Designing a minibinder against the RelE toxin

The starting design is an 84-residue minibinder that rests its second helix against RelE, the toxin of a bacterial addiction module, with its third strand beside the target's N-terminal strand. All structures and outcomes here are model predictions, and none comes from an experiment.

Target sequence: MYELRYSNQFKRQYKKLRCSGRKRIVNELSAVVSLLAKGAVLPDKYHNHKLTGDLKNCWECHIAPDWLLFYKIYGDIVVLELVAMGSHGNLFK

Starting design: DDMSYSVRLLKDGRLEIRIGELRKLISKELVEAKDLEKIKEIVFEAIESAAMSILIIEGDEEKAKRYFEIYKELYEEVLKEVSQ

Predicted complex (target, then binder):
């Protein structure tokens, strides 16, 4: 069980998502976060992978076809930080 | 109400706060210094994190709002332990 932490960016993005009426994405986010908090391996459909380069200890998965979730694992202190989420276009503009 | 929290001073001098599944530790240094401003920030952030987890994982907006309602009682318990 990981202690969940939420970046300020993630909190803002979650609030916007909740207000958008996109219930399917909200439900998928819930499923993924629940699995990650338990330390479970994500199903293949989420395309979970570790990022390289200057995004140290950062992971990316697709909670929907065009909806990315970025998170960090701090294994030594058993912390999962939810860093950012959103559509590909909004995150990389 | 099934919302649970606890505040406990550990033998090593750290202060443990539990809010549902969330566990937060306040360092011995902050407790001994009685840095109430910093401790208050830590308590609020713990409540916010617990409430956010309820929203995301359980989808229970009313329960999440109730976590913010316990902030005053939780902080009062923290102050009680720090002042001892």
């Amino acid at each position: 069980m990981y202690e969940l932490r939420y970046s300020n960016q993630f909190k803002r993005q979650y609030k916007k998502l909740r207000c958008s009426g996109r219930k399917r994405i909200v439900n998928e986010l819930s499923a993924v976060v629940s699995l990650l908090a338990k330390g479970a391996v994500l199903p293949d459909k989420y395309h979970n992978h570790k990022l390289t380069g200057d995004l140290k200890n950062c992971w990316e998965c697709h909670i929907a076809p065009d909806w990315l979730l970025f998170y960090k694992i701090y294994g030594d202190i058993v912390v999962l930080e939810l860093v950012a989420m959103g559509s590909h276009g909004n995150l990389f503009k | 109400d099934d919302m649970s929290y606890s505040v406990r001073l550990l033998k090593d001098g750290r202060l443990e706060i539990r809010i549902g599944e969330l566990r937060k530790l306040i360092s011995k240094e902050l407790v001994e210094a009685k840095d109430l401003e910093k401790i208050k920030e830590i308590v609020f952030e713990a409540i916010e994190s617990a409430a956010m987890s309820i929203l995301i994982i359980e989808g229970d907006e009313e329960k999440a709002k109730r976590y913010f309602e316990i902030y005053k009682e939780l902080y009062e318990e923290v102050l009680k332990e720090v002042s001892q």

The binder's Met52, Leu55 and Ile56 cover an aromatic patch formed by the target's Tyr6, Phe10 and Tyr14, with salt bridges around the edges. Each design mutates the parent sequence, meaning the best one so far.

The first design combines p.Ser53Trp and p.Ile57Leu. Ser53 hydrogen-bonds to the target's Tyr6, while Ile57 meets its Ser30 and Val33. With these mutations, affinity will probably decrease. No reliable pose emerges; tryptophan may be too bulky here, though neither change is tested alone.

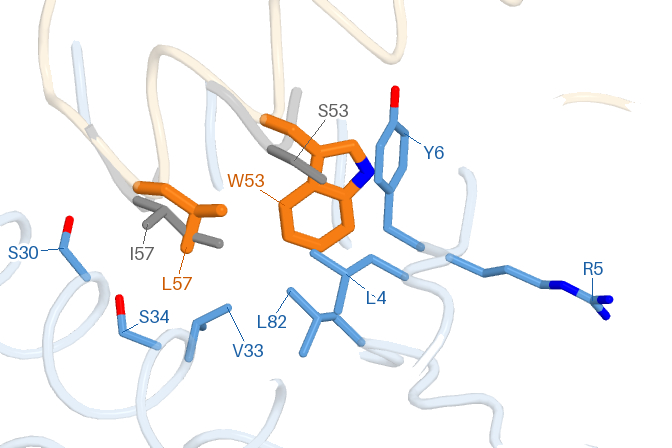
p.Ser53Trp and p.Ile57Leu near target Tyr6, Ser30 and Val33, with old side chains gray, new ones orange and target residues blue. Each close-up shows one of several predicted models, with close polar atoms joined by dashes; some don't hold up in repeat predictions, and the text doesn't count them.

Next, p.Ser53Gly and p.Ile57Val alter the same positions, and p.Glu48Gln replaces a salt-bridge partner of target Lys11. Once these are introduced, the design becomes a far weaker predicted binder. Its placement is uncertain, perhaps because it gives up both a charge and a hydroxyl.

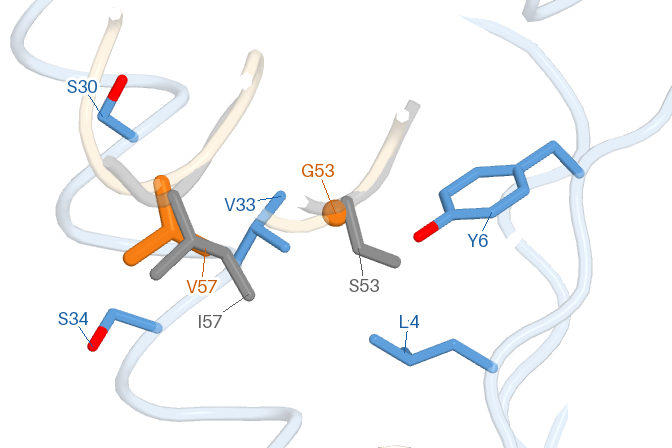
p.Ile57Val and p.Ser53Gly near target Tyr6, Ser30 and Val33.

In the second strand, p.Leu15Ile changes a residue with no lasting target contact. The thing to know about this mutation is that it weakens the modelled interaction. The binder finds no dependable pose, and the contacts do not explain why.

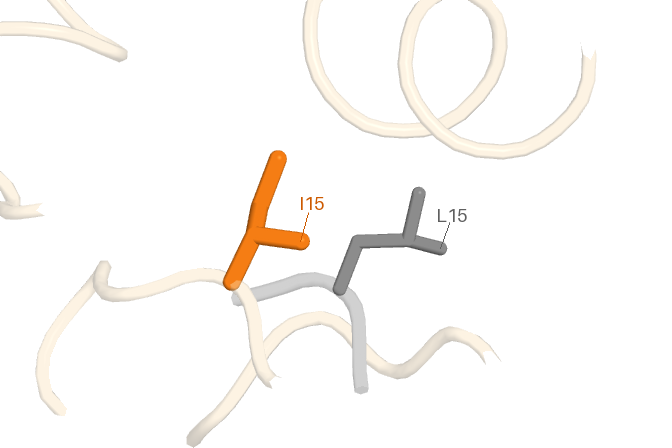
p.Leu15Ile, with no target residue close enough to show.

The next design carries p.Met3Ile, p.Leu22Phe and p.Lys24Gln. Of the old residues, only Lys24 steadily engages the target, pairing with its Glu3 but lying near its positive Arg5. For this variant, predicted affinity improves, and all three mutations are kept. Gln24 rests against target Glu3, and Phe22 against target Met1. Relief of charge repulsion and added packing may both contribute.

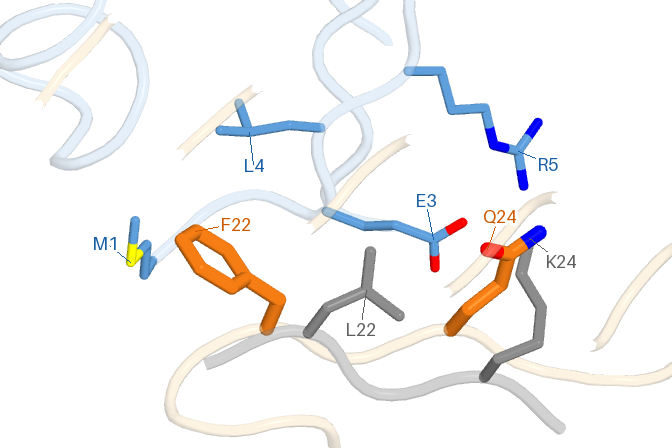
p.Lys24Gln and p.Leu22Phe beside target Met1, Glu3 and Arg5.

Then come p.Leu25Ser, p.Ser49Asn and p.Glu58Arg. Leu25 grazes target Glu3, Ser49 brushes target Leu4, Arg5 and Tyr6, and Glu58 has no regular partner. With these changes, affinity will probably increase, so this becomes the parent sequence. Ser25 makes a backbone hydrogen bond to target Glu3, possibly securing the neighboring strands, while the other two positions touch the target no more than before.

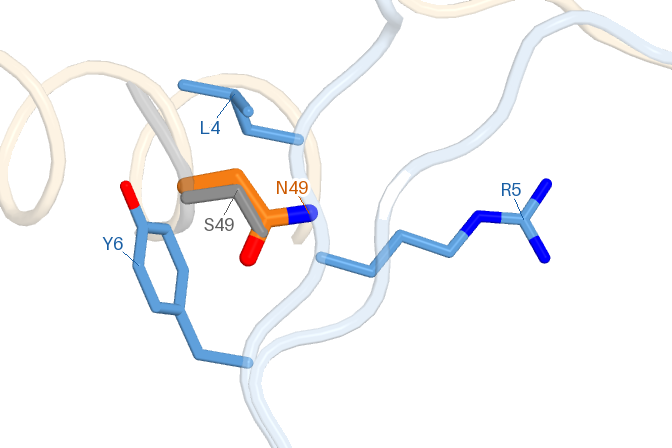
p.Ser49Asn beside target Leu4, Arg5 and Tyr6.

In the second helix, p.Met52Phe, p.Ser53Val and p.Ile56Ser replace three residues that meet target Tyr6; Met52 and Ile56 also lie against target Tyr14. Once they are introduced, the binder is expected to hold far more weakly. The model cannot place it with confidence, which suggests a disrupted fit over the aromatic patch.

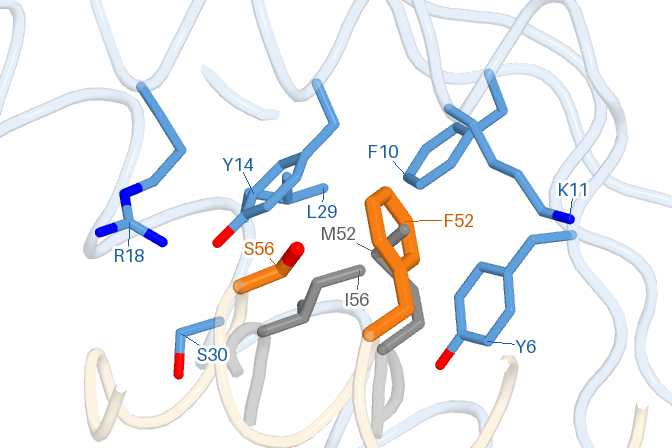
p.Ile56Ser and p.Met52Phe laid onto the earlier design's pose, near target Tyr6, Phe10 and Tyr14.

The mutation p.Glu73Ala removes a third-helix charge that has no stable partner on RelE. The thing to know is that it leaves the predicted interaction about the same, and it is not kept. Alanine also stays out of the interface, which probably explains the indifference.

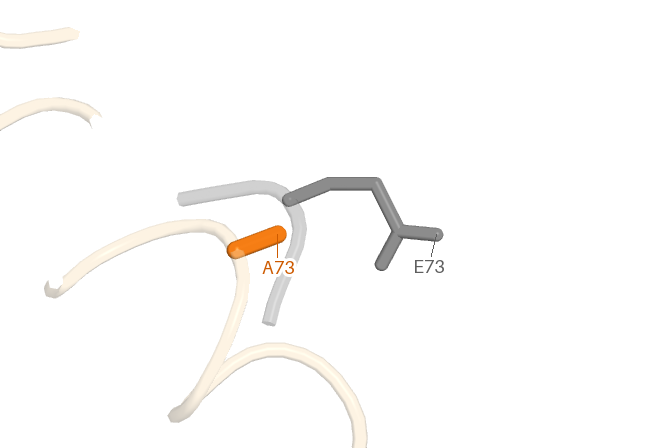
p.Glu73Ala, with no target residue within drawing range.

Now p.Ile56Ser appears alone. Ile56 nestles among the target's Tyr6, Phe10, Tyr14 and Val33. For this variant, computed affinity declines steeply. Serine hydrogen-bonds to target Tyr6 and still touches Tyr14, but no longer reaches Phe10 or Val33. A new polar bond apparently cannot repay the loss of buried hydrophobic surface.

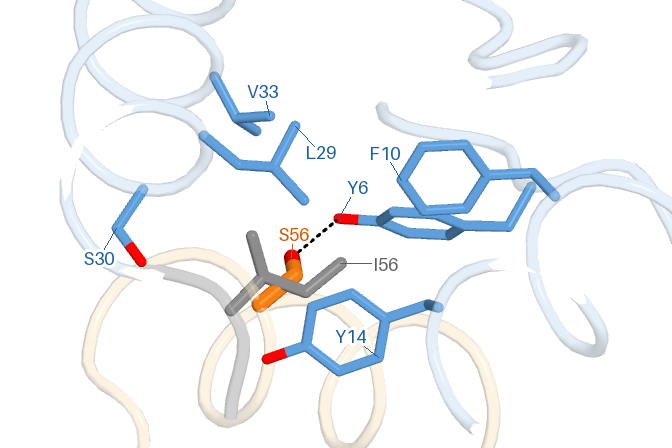
p.Ile56Ser among target Tyr6, Phe10, Tyr14 and Val33.

Another design joins p.Arg23Met, p.Leu55Asp and p.Ile56Tyr. Arg23 skims target Met1 and Glu3, Leu55 leans on target Tyr14 and Arg18, and Ile56 fills the aromatic patch. With this combination, affinity will probably fall sharply. No clear binding mode appears. Tyrosine may be too large for the site, and aspartate is a poor substitute for a greasy side chain.

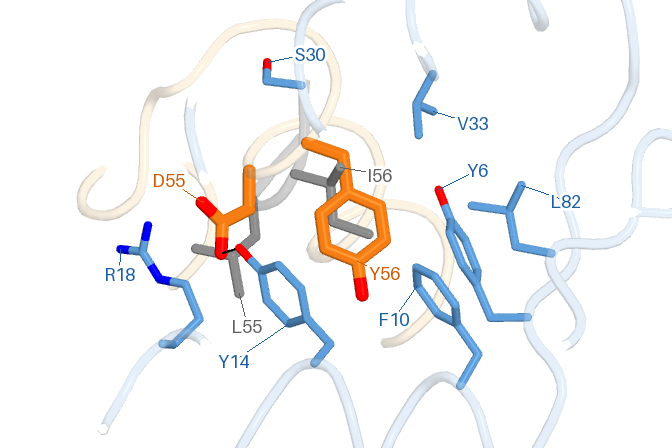
p.Ile56Tyr and p.Leu55Asp near target Tyr6, Phe10, Tyr14 and Arg18.

Next, p.Leu15Ile returns alongside p.Ser83Ala in the third helix. Neither old residue holds a target contact. Once both are introduced, the design becomes a tighter predicted binder, and both carry forward. The new residues stay off the target too, so contacts offer no explanation. Since p.Leu15Ile alone hurt earlier, either its companion or the changed parent sequence may matter.

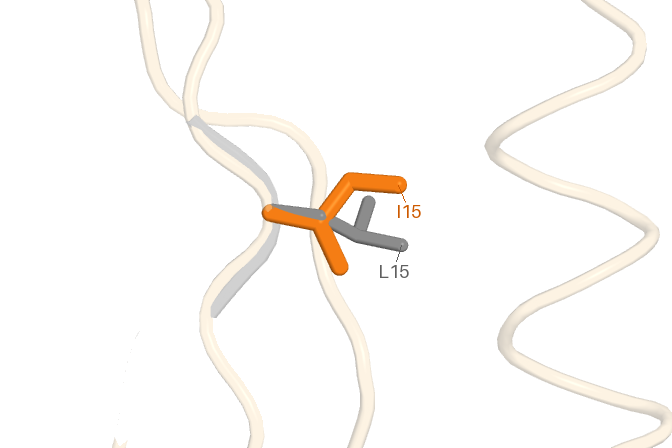
p.Leu15Ile, with no target residue near enough to appear.

The mutations p.Arg23Lys, p.Ser25Glu and p.Ser53Asp replace residues that hydrogen-bond to the target's Met1, Glu3 and Tyr6, respectively. The thing to know about this set is that it greatly weakens the modelled interaction. Asp53 retains target Tyr6, but Glu25 loses contact and Lys23 makes a backbone bond to target Arg5. The strand seems to slip, possibly because target Glu3 repels the new glutamate.

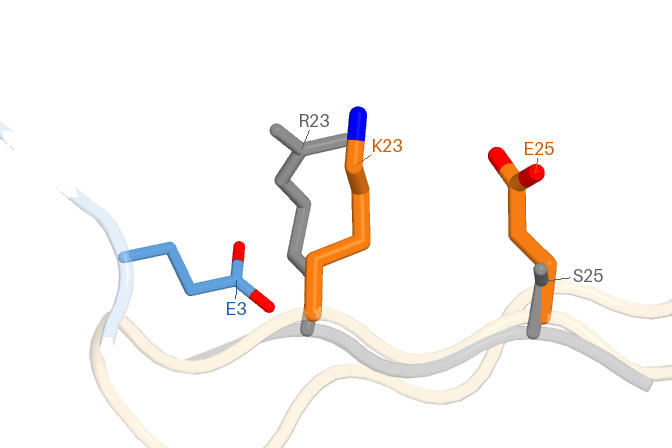
p.Arg23Lys and p.Ser25Glu near target Glu3, with the old binder laid onto the new pose.

With p.Ile42Ala, a second-helix residue lacking steady target contact gets smaller. For this variant, predicted affinity improves greatly, giving a new parent sequence. Ala42 does not engage RelE either, but binder Arg14 and Arg23 gain salt bridges to target Asp76, and Gln24 bonds to the backbone of target Leu4. Binder Phe22 loses its packing, and Ile57 a backbone bond. The smaller side chain may let the binder's strands settle differently against the target.

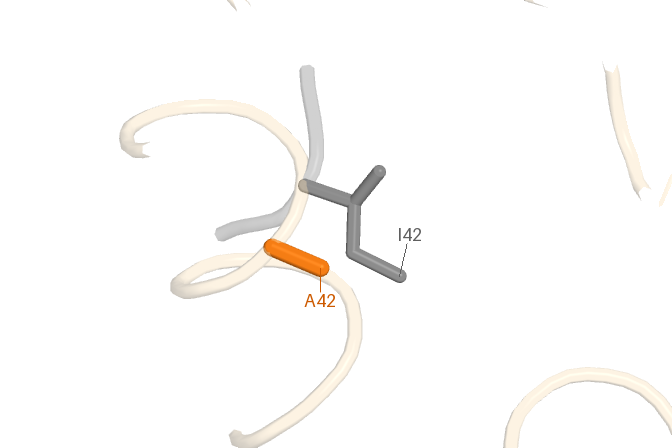
p.Ile42Ala, with no target residue close enough to draw.

Now p.Ser53Asp is tested alone, replacing a serine that both touches and hydrogen-bonds to target Tyr6. In the event of this mutation, affinity will probably decrease a great deal. Aspartate keeps both contacts, yet binder Arg23 loses target Asp76, and Gln24 loses target Glu3 and Leu4. A charge may be costly to bury here, unsettling the interface farther away.

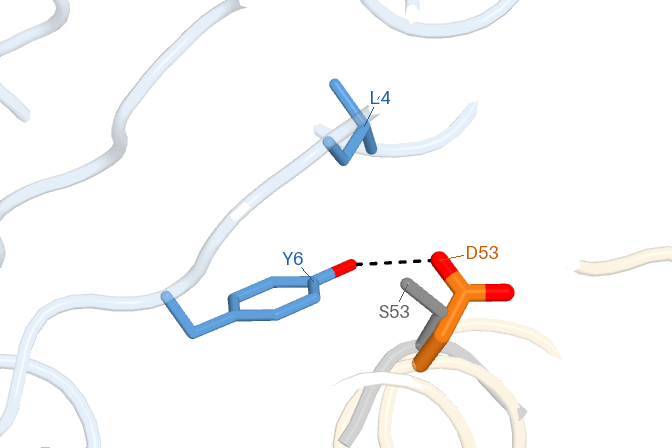
p.Ser53Asp beside target Leu4 and Tyr6.

One helical turn away, p.Asn49Tyr replaces an asparagine that now lies against target Arg5 and Tyr6 and bonds to the latter's backbone. Once it is introduced, the design becomes a much weaker predicted binder. Tyrosine bonds to the backbone of target Leu4 instead, and both salt bridges to target Asp76 disappear. The larger ring plausibly nudges the binder out of position.

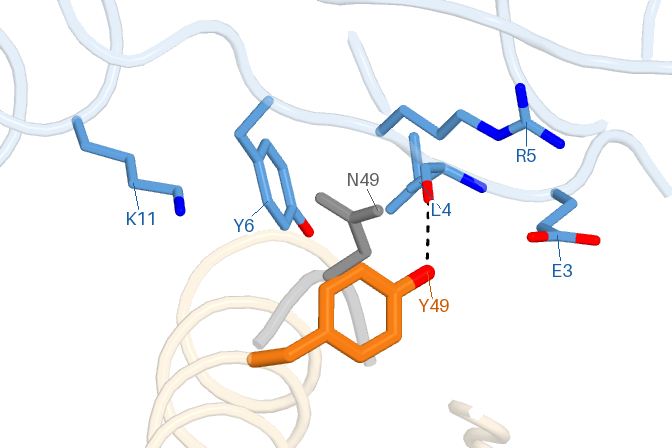
p.Asn49Tyr near target Leu4, Arg5 and Tyr6.

In the third helix, p.Glu61Asp shortens the side chain that pairs with target Arg18. The thing to know here is that the computed interaction is essentially unchanged, so Glu61 stays. Aspartate forms the same salt bridge, suggesting that either length can deliver the charge.

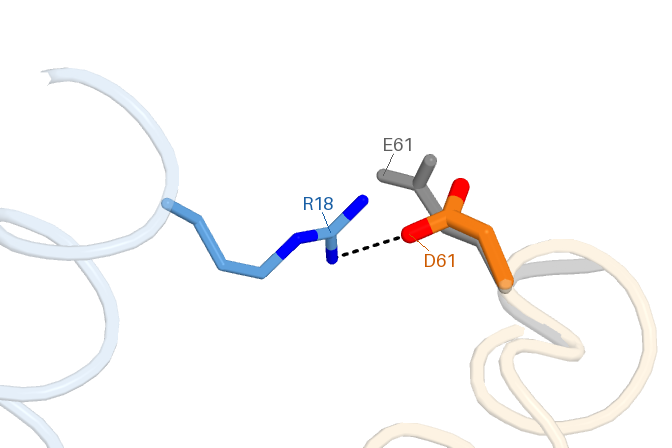
p.Glu61Asp beside target Arg18.

Another design pairs p.Gln24Val with p.Leu55Ala. Gln24 contacts target Glu3 and the Leu4 backbone, while Leu55 covers target Tyr14 and Arg18. For this variant, expected affinity declines sharply. Both replacements only graze the target, and the bridges to its Asp76 vanish. Shorter reach and a lost hydrogen bond are likely causes, though their shares cannot be separated.

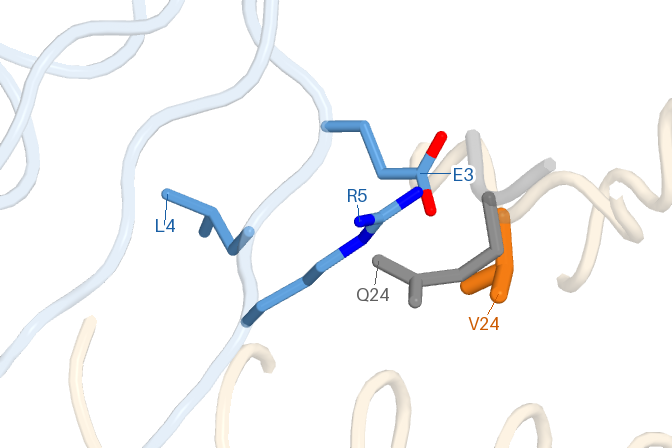
p.Gln24Val near target Glu3, Leu4 and Arg5.

Then p.Ser25Glu is combined with p.Ser53Met. Ser25 now hydrogen-bonds to target Glu3 and Arg5 through both backbone and side chain, and Ser53 holds target Tyr6. With these mutations, affinity will probably drop a long way. No trustworthy pose is found, perhaps because both sites suit a small hydroxyl better than a long side chain.

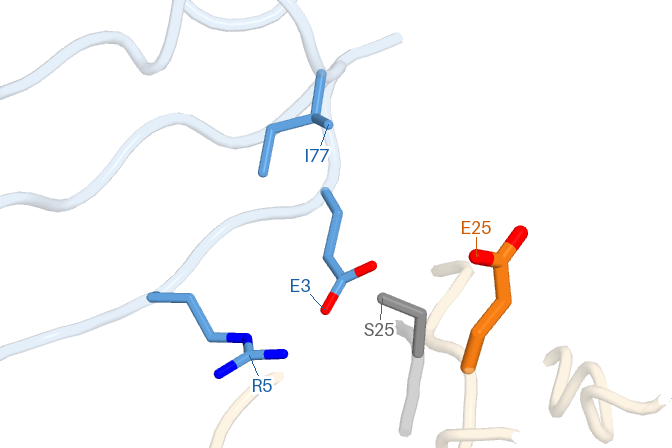
p.Ser25Glu near target Glu3, Arg5 and Ile77.

The best design overall is the one that introduces p.Ile42Ala, inheriting p.Met3Ile, p.Leu15Ile, p.Leu22Phe, p.Lys24Gln, p.Leu25Ser, p.Ser49Asn, p.Glu58Arg and p.Ser83Ala. It is predicted to bind far better than the start, through a confidently modelled interface.

Final design: DDISYSVRLLKDGRIEIRIGEFRQSISKELVEAKDLEKIKEAVFEAIENAAMSILIIRGDEEKAKRYFEIYKELYEEVLKEVAQ

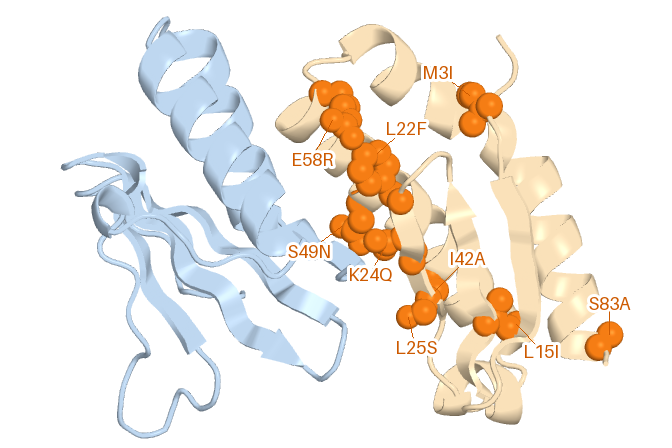
The final complex, with the target pale blue, the binder pale orange and side chains that differ from the start as orange spheres.

Against RelE, the predictions favor a hydrophobic helix face, with binder Met52, Leu55, Ile56 and Ile57 covering the target's aromatic patch and Val33. The evidence is clearest for Ile56. Beside this face, they favor compact, neutral hydrogen-bonding residues: Asn49 and Ser53 at target Tyr6, and Gln24 and Ser25 along the target's N-terminal strand.

Complementary charges suit the rim, where binder Arg14 and Arg23 meet target Asp76, Glu48 meets target Lys11, and either acidic residue at position 61 meets target Arg18. Away from the interface, alanine is preferred to isoleucine at binder position 42. The predictions argue against serine at 56, aspartate at 53 and tyrosine at 49, and, from combined mutations only, against glutamate at 25 or smaller side chains at 24 and 55.